Designing a nanobody against a Leptospira anti-anti-sigma factor

A small, polar serine sits beside a hydrophobic helical surface on the target, a putative anti-anti-sigma regulatory factor from Leptospira. The binder, a nanobody, covers this serine and the surrounding helices and loops.

Target sequence: MNPKVFRLDSVDLNVRIKMVTELTTEKSYLIESNRLDLYSAQGLEEEMTKLFQKGMSVIYIDFSNVEEVSSAVLGLFLYKKVMFQKQGVRLFLINVKPQIQKILKILHLSGHLLP

Starting binder: QVQLVESGGGLVQPGGSLRLSCAASGFSLRFALINWVRQPPGKGLEWVSGIFVAPGFATYADSVEGRFTIIRDNDKKMVYLQMTSLKTEDTAVYYCAREKNGLFGGGKLDFLVEGQGTQVTVSS

All structures and outcomes here are computed, not measured. Numbering runs sequentially along each chain, without an antibody scheme. Each round mutates the reference, the best binder so far, and mutations carry forward only when the reference is replaced.

Round 1: what do p.Phe52Asn and p.Leu103Pro do?

Prediction: They are very harmful. Binder Phe52 originally lies against target Leu74, Gly75 and Leu78, and binder Leu103 against the target's loops. The mutant cannot be placed reliably, so its contacts offer no explanation.

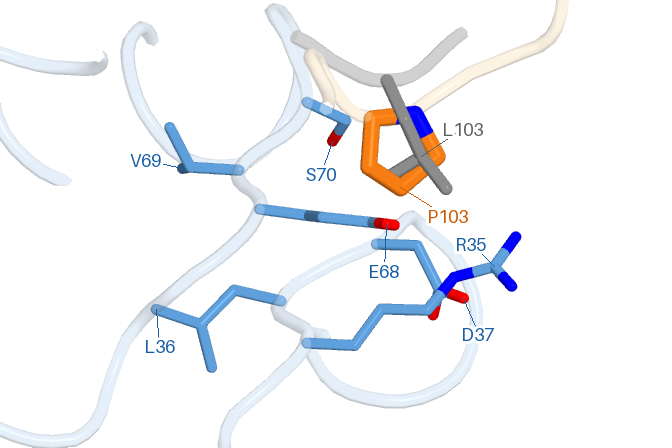
p.Leu103Pro near target Arg35, Asp37 and Val69, with the old side chain gray, the new one orange and target residues blue. These views use one predicted model apiece and draw its polar contacts as dashes; some don't hold up in repeat predictions, and the text doesn't count them.

Round 2: how do p.Phe52His, p.Pro55Ile and p.Phe104Ile fare?

Prediction: They are harmless, and the reference stays. Binder His52 and Ile104 lose target Ser71 and Leu74, but the histidine hydrogen-bonds to the target's Gly75 backbone and binder Ile55 reaches target Val82. Gains and losses may cancel.

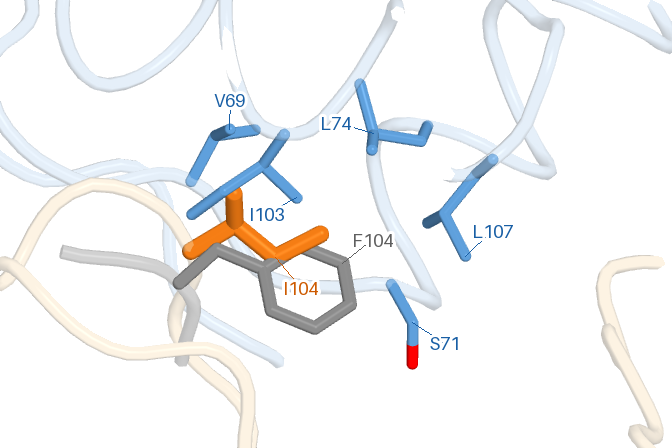
p.Phe104Ile beside target Val69, Leu74 and Ile103.

Round 3: what follows from p.Phe31Met and p.Phe52Met?

Prediction: This is a poorer predicted binder. Binder Met31 loses target Leu76 and Tyr79, while Met52 keeps only target Leu74 and Leu78. Binder Arg30's salt bridge to target Glu45 also goes. Flexible chains probably cover these helices less well than rings.

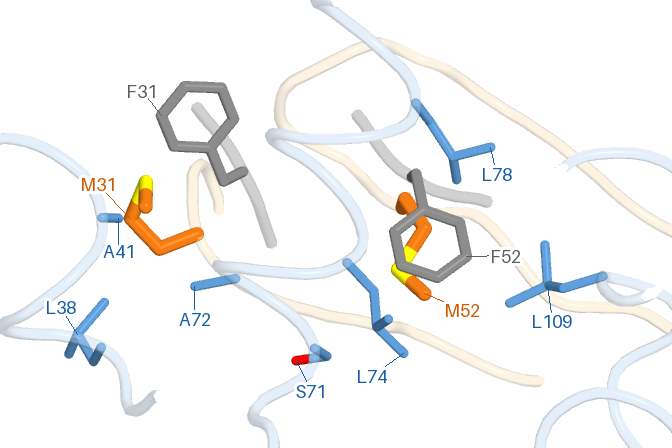
p.Phe31Met and p.Phe52Met with target Ala72, Leu74 and Leu78.

Round 4: what about p.Phe52Tyr, p.Pro55Gly and p.Phe57Leu?

Prediction: The combination is harmful. Binder Tyr52 keeps most of the old contacts, but Gly55 gives up target Leu78 and Tyr79, and binder Leu57 loses target Leu109. Reduced hydrophobic coverage is a likely cause.

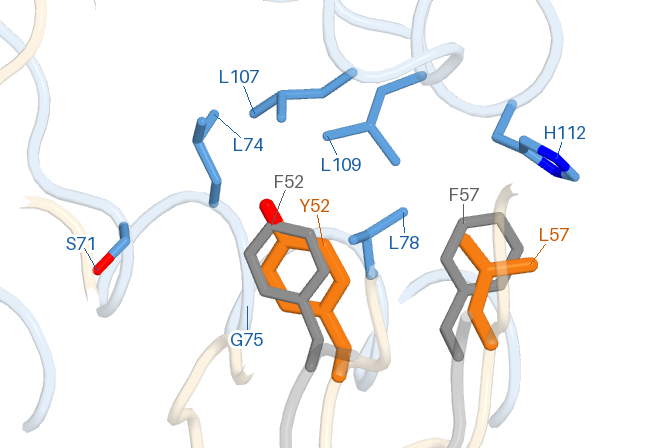
p.Phe52Tyr and p.Phe57Leu near target Leu78, Leu109 and His112.

Round 5: what comes of p.Phe57Ala and p.Leu103His?

Prediction: A poorer predicted binder results. Binder His103 gains a hydrogen bond to target Arg35, but Ala57 only grazes target Leu78 and loses target Leu109 and His112. The missing ring may outweigh the new bond.

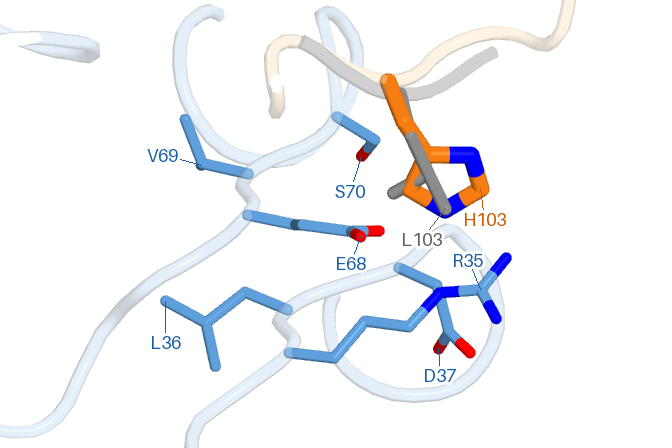
p.Leu103His beside target Arg35, Asp37 and Ser70.

Round 6: what do p.Leu33Met, p.Pro55Val and p.Phe104Leu do?

Prediction: They are helpful, and all enter the reference. Binder Met33 adds a backbone hydrogen bond to target Ser71, and Val55 preserves proline's contacts. Binder Leu104 packs less widely but keeps the backbone bond to target Val69. The fit around the serine may improve, though no single mutation can be credited.

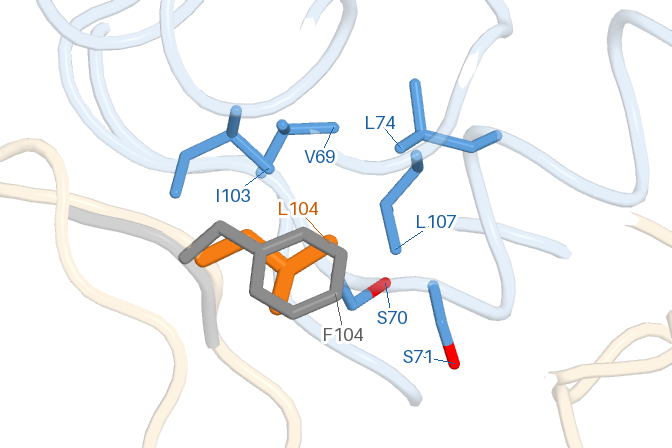
p.Phe104Leu with target Val69, Ser71 and Ile103.

Round 7: how do p.Phe27His, p.Phe31Leu and p.Ala32Asp fare?

Prediction: Together they are harmful. Binder position 27 stays out of contact, and Asp32 hydrogen-bonds to target Ser71. That apparently cannot offset losing the ring's packing on target Glu45, Ala72, Gly75, Leu76 and Tyr79, along with binder Arg30's salt bridge.

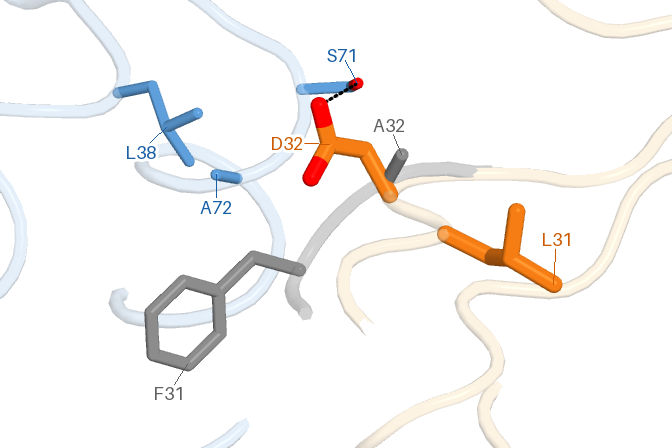
p.Phe31Leu and p.Ala32Asp near target Leu38, Ser71 and Ala72, with the old binder overlaid on the new pose.

Round 8: what happens with p.Arg30Ser, p.Phe52Tyr and p.Leu104Val?

Prediction: The design is a far poorer predicted binder. Binder Tyr52 adds a hydrogen bond to the target's Ser71 backbone, but Ser30 loses target Glu45 and Val104 loses the backbone bond to target Val69. Binder Met33's hydrogen bond also disappears, and these polar losses plausibly add up.

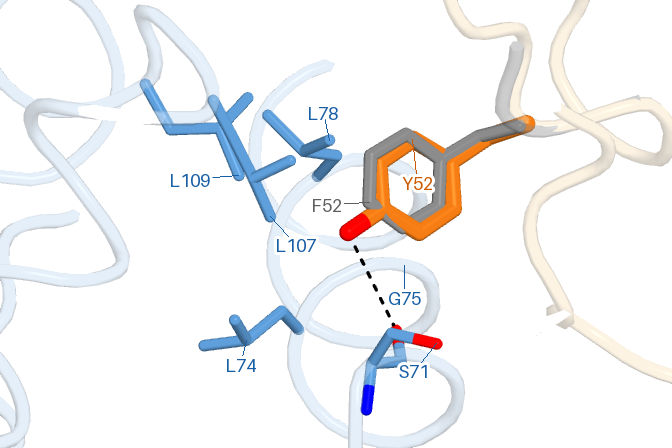
p.Phe52Tyr beside target Ser71, Leu74 and Leu78.

Round 9: what about p.Arg30Leu and p.Leu109Tyr?

Prediction: The pair is very harmful. Binder Tyr109 meets target Ile103 and Leu107 just as leucine does. Likelier costs are that uncharged binder Leu30 cannot pair with target Glu45 and that binder Met33 again loses its hydrogen bond.

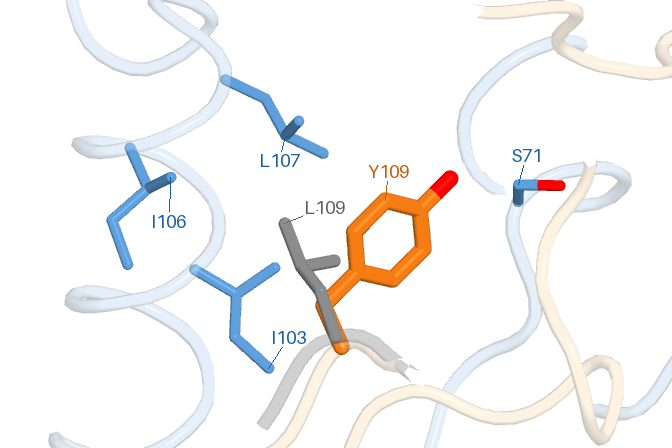
p.Leu109Tyr with target Ile103, Ile106 and Leu107.

Round 10: what follows from p.Phe31Ser, p.Gly102Met and p.Gly107Pro?

Prediction: They give a far poorer predicted binder. Small binder Ser31 only skims the target, binder Arg30's salt bridge breaks, and neither glycine replacement adds packing. Removing the ring and restricting a flexible loop may both contribute.

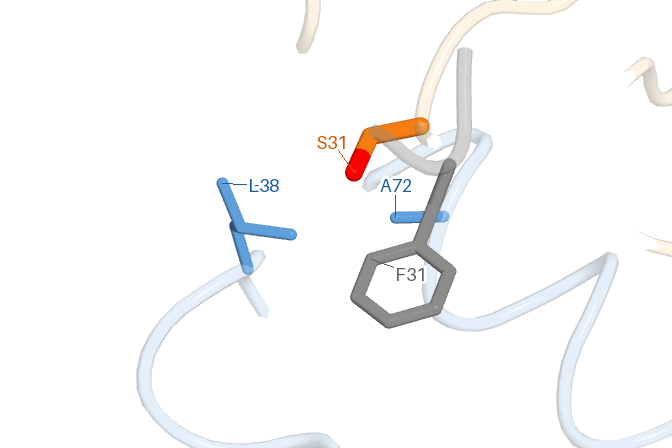
p.Phe31Ser near target Leu38 and Ala72, with the old binder overlaid on the new pose.

Round 11: what do p.Met33Leu, p.Leu103Phe and p.Lys108Gly do?

Prediction: They are very harmful. Binder Leu33 lacks the backbone bond to target Ser71, while binder position 108 remains marginal. Binder Phe103 leaves target Arg35 and Asp37 for the Val69 and Ile103 patch used by binder Leu104, suggesting an unfavorable loop shift.

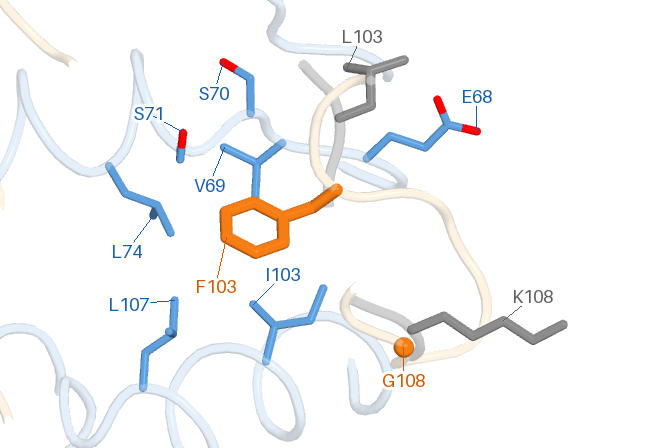
p.Leu103Phe and p.Lys108Gly with target Val69, Ser71 and Ile103.

Round 12: how do p.Leu29Ile, p.Arg30Gln and p.Thr59Ile fare?

Prediction: The result is a poorer predicted binder. Binder position 29 has no stable contact either way. Neutral Gln30 loses the salt bridge to target Glu45, and Ile59, lacking a hydroxyl, loses the hydrogen bond to the target's Leu107 backbone. Either loss could matter.

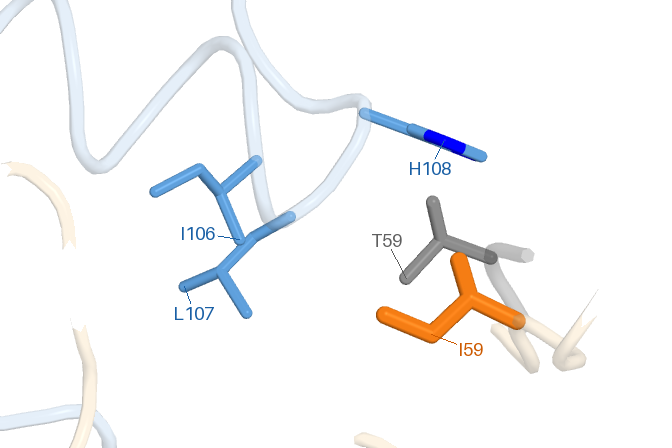
p.Thr59Ile beside target Ile106, Leu107 and His108.

Round 13: what comes of p.Phe57Tyr and p.Leu103Gly?

Prediction: This better predicted binder becomes the reference. Binder Tyr57 retains target Leu109 and His112 and hydrogen-bonds to the backbone of target His108, a residue binder Thr59 now also bonds to. These gains may outweigh the loop packing lost with glycine.

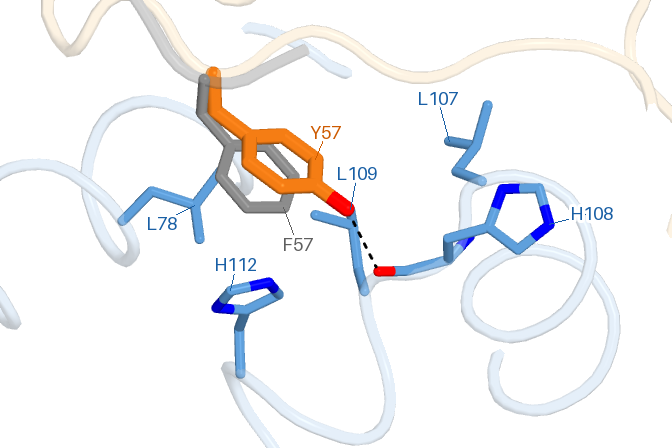
p.Phe57Tyr with target His108, Leu109 and His112.

Round 14: what happens with p.Tyr57Asn, p.Gly103Glu and p.Gly107Lys?

Prediction: The set is very harmful. Binder Asn57 loses tyrosine's packing and hydrogen bond, probably because it is too short. Binder Glu103 gains a salt bridge to target Arg35 but may be repelled by nearby target Glu68. The new lysine finds no lasting partner.

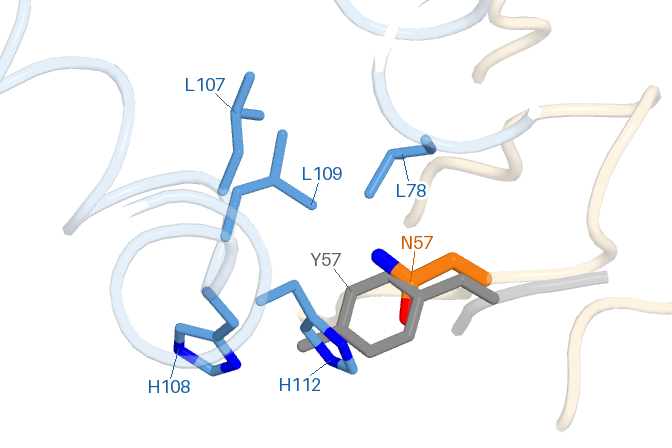
p.Tyr57Asn near target His108, Leu109 and His112.

Round 15: what about p.Val55Phe, p.Gly103Phe and p.Gly106Arg?

Prediction: They are harmless, leaving the reference unchanged. Binder Phe55 trades target Tyr79 for Gly75, binder Phe103 covers the target's loops, and Arg106 forms a salt bridge with target Glu68. Binder Tyr57 and Thr59 lose their bonds to target His108, perhaps offsetting the gains.

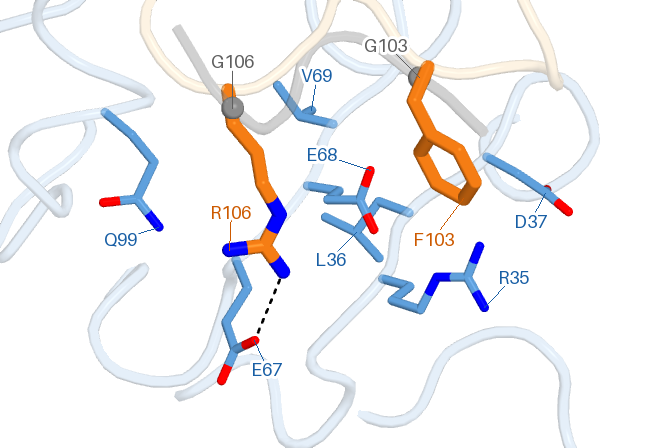
p.Gly103Phe and p.Gly106Arg with target Arg35, Glu68 and Gln99.

Round 16: what do p.Phe31Tyr, p.Ala58Thr and p.Gly103Leu do?

Prediction: They are harmless and are not kept. Binder Tyr31 preserves the ring's packing and hydrogen-bonds to target Glu45, while the other two positions still make little or no contact. The contacts do not explain why the extra bond brings no gain.

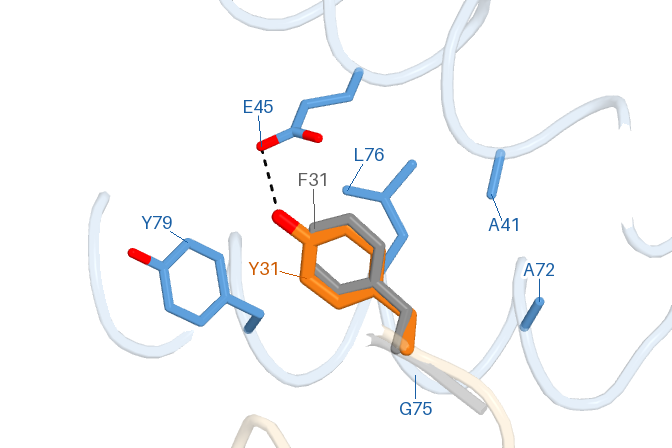
p.Phe31Tyr beside target Glu45, Leu76 and Tyr79.

Round 17: how do p.Phe31Tyr, p.Gly103Val and p.Gly106Leu fare?

Prediction: They are helpful and join the reference. Binder Tyr31 bonds to target Glu45 as binder Arg30 releases it. Binder Val103 adds packing on target Arg35, Asp37, Glu68 and Val69. Binder Leu106 only brushes the surface, but its loop gains backbone hydrogen bonds to target Arg35, Leu38 and Gln99. Comparison with round 16 suggests the loop mutations matter, without separating them.

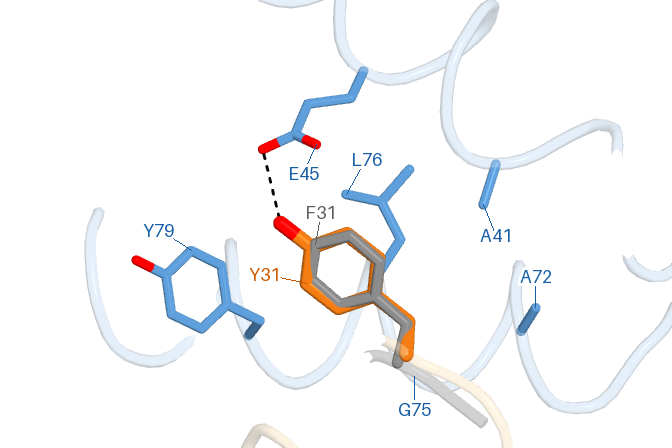
p.Phe31Tyr with target Glu45, Ala72 and Tyr79.

Round 18: what follows from p.Leu29Val, p.Phe52Met and p.Val55Glu?

Prediction: A far poorer predicted binder emerges. In the binder, Val29 loses target Tyr39, Met52 loses target Ser71 and Leu74, and Glu55 leaves target Leu78 for Tyr79 and Val82. Thinner packing and a charge on a hydrophobic surface may outweigh binder Arg30's restored salt bridge.

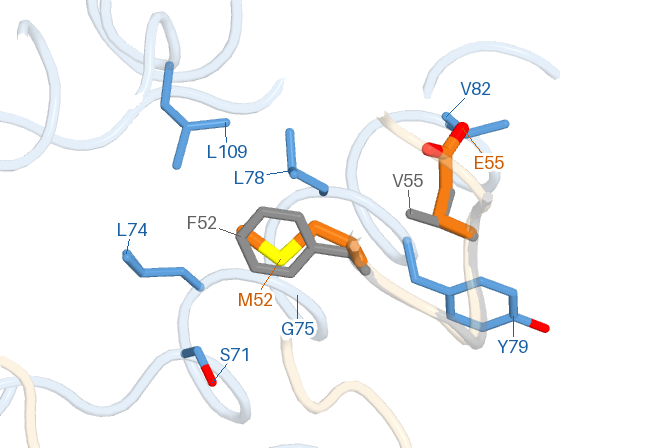
p.Phe52Met and p.Val55Glu near target Leu74, Leu78 and Val82.

Round 19: what comes of p.Leu29Phe, p.Ala32Tyr and p.Gly102Lys?

Prediction: They are very harmful. In the binder, Phe29 loses target Leu38 and Tyr39, Tyr32 loses target Ala72, and Lys102 loses glycine's backbone bond to target Leu38. Binder Tyr31 also parts from target Glu45, suggesting too little room here for the combined bulk.

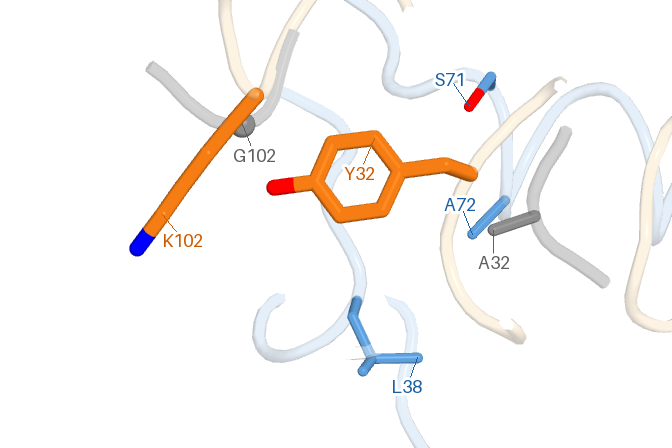
p.Gly102Lys and p.Ala32Tyr with target Leu38, Ser71 and Ala72.

The overall best is the round 17 design, a far better predicted binder than the start, with a confidently modelled interface. It carries p.Phe31Tyr, p.Leu33Met, p.Pro55Val, p.Phe57Tyr, p.Leu103Val, p.Phe104Leu and p.Gly106Leu.

Final binder: QVQLVESGGGLVQPGGSLRLSCAASGFSLRYAMINWVRQPPGKGLEWVSGIFVAVGYATYADSVEGRFTIIRDNDKKMVYLQMTSLKTEDTAVYYCAREKNGVLGLGKLDFLVEGQGTQVTVSS

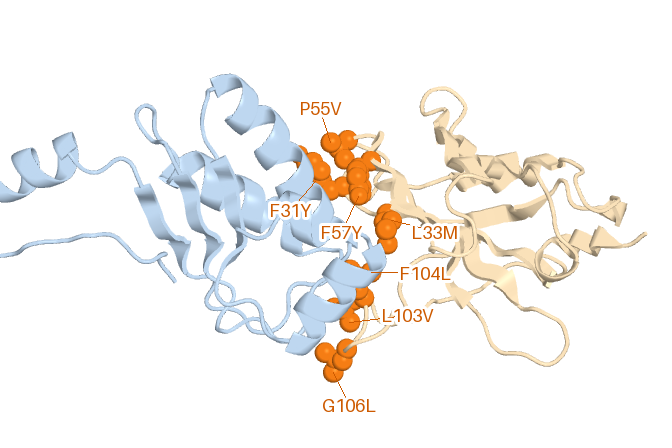
The final complex, with the target pale blue, the binder pale orange and side chains that differ from the start as orange spheres.

What does this target want? The predictions favor aromatic rings on its helices: binder Tyr31 by target Glu45 and Tyr79, binder Phe52 over target Leu74, Gly75 and Leu78, and binder Tyr57 by target His108 and His112. They also favor hydrophobic side chains at binder positions 33, 55 and 104, and hydrogen bonds from binder Met33 and Glu99 to target Ser71 and from binder Thr59 to target Leu107. Against the target's loops, they favor binder Gly102, Val103 and Leu104, which together supply backbone bonds and compact packing.

The predictions argue against removing those rings, leaving target Glu45 without a polar partner, placing acids at binder positions 55 or 103, and crowding binder positions 29, 32 and 102. Because every round combines mutations, each of these preferences remains an inference.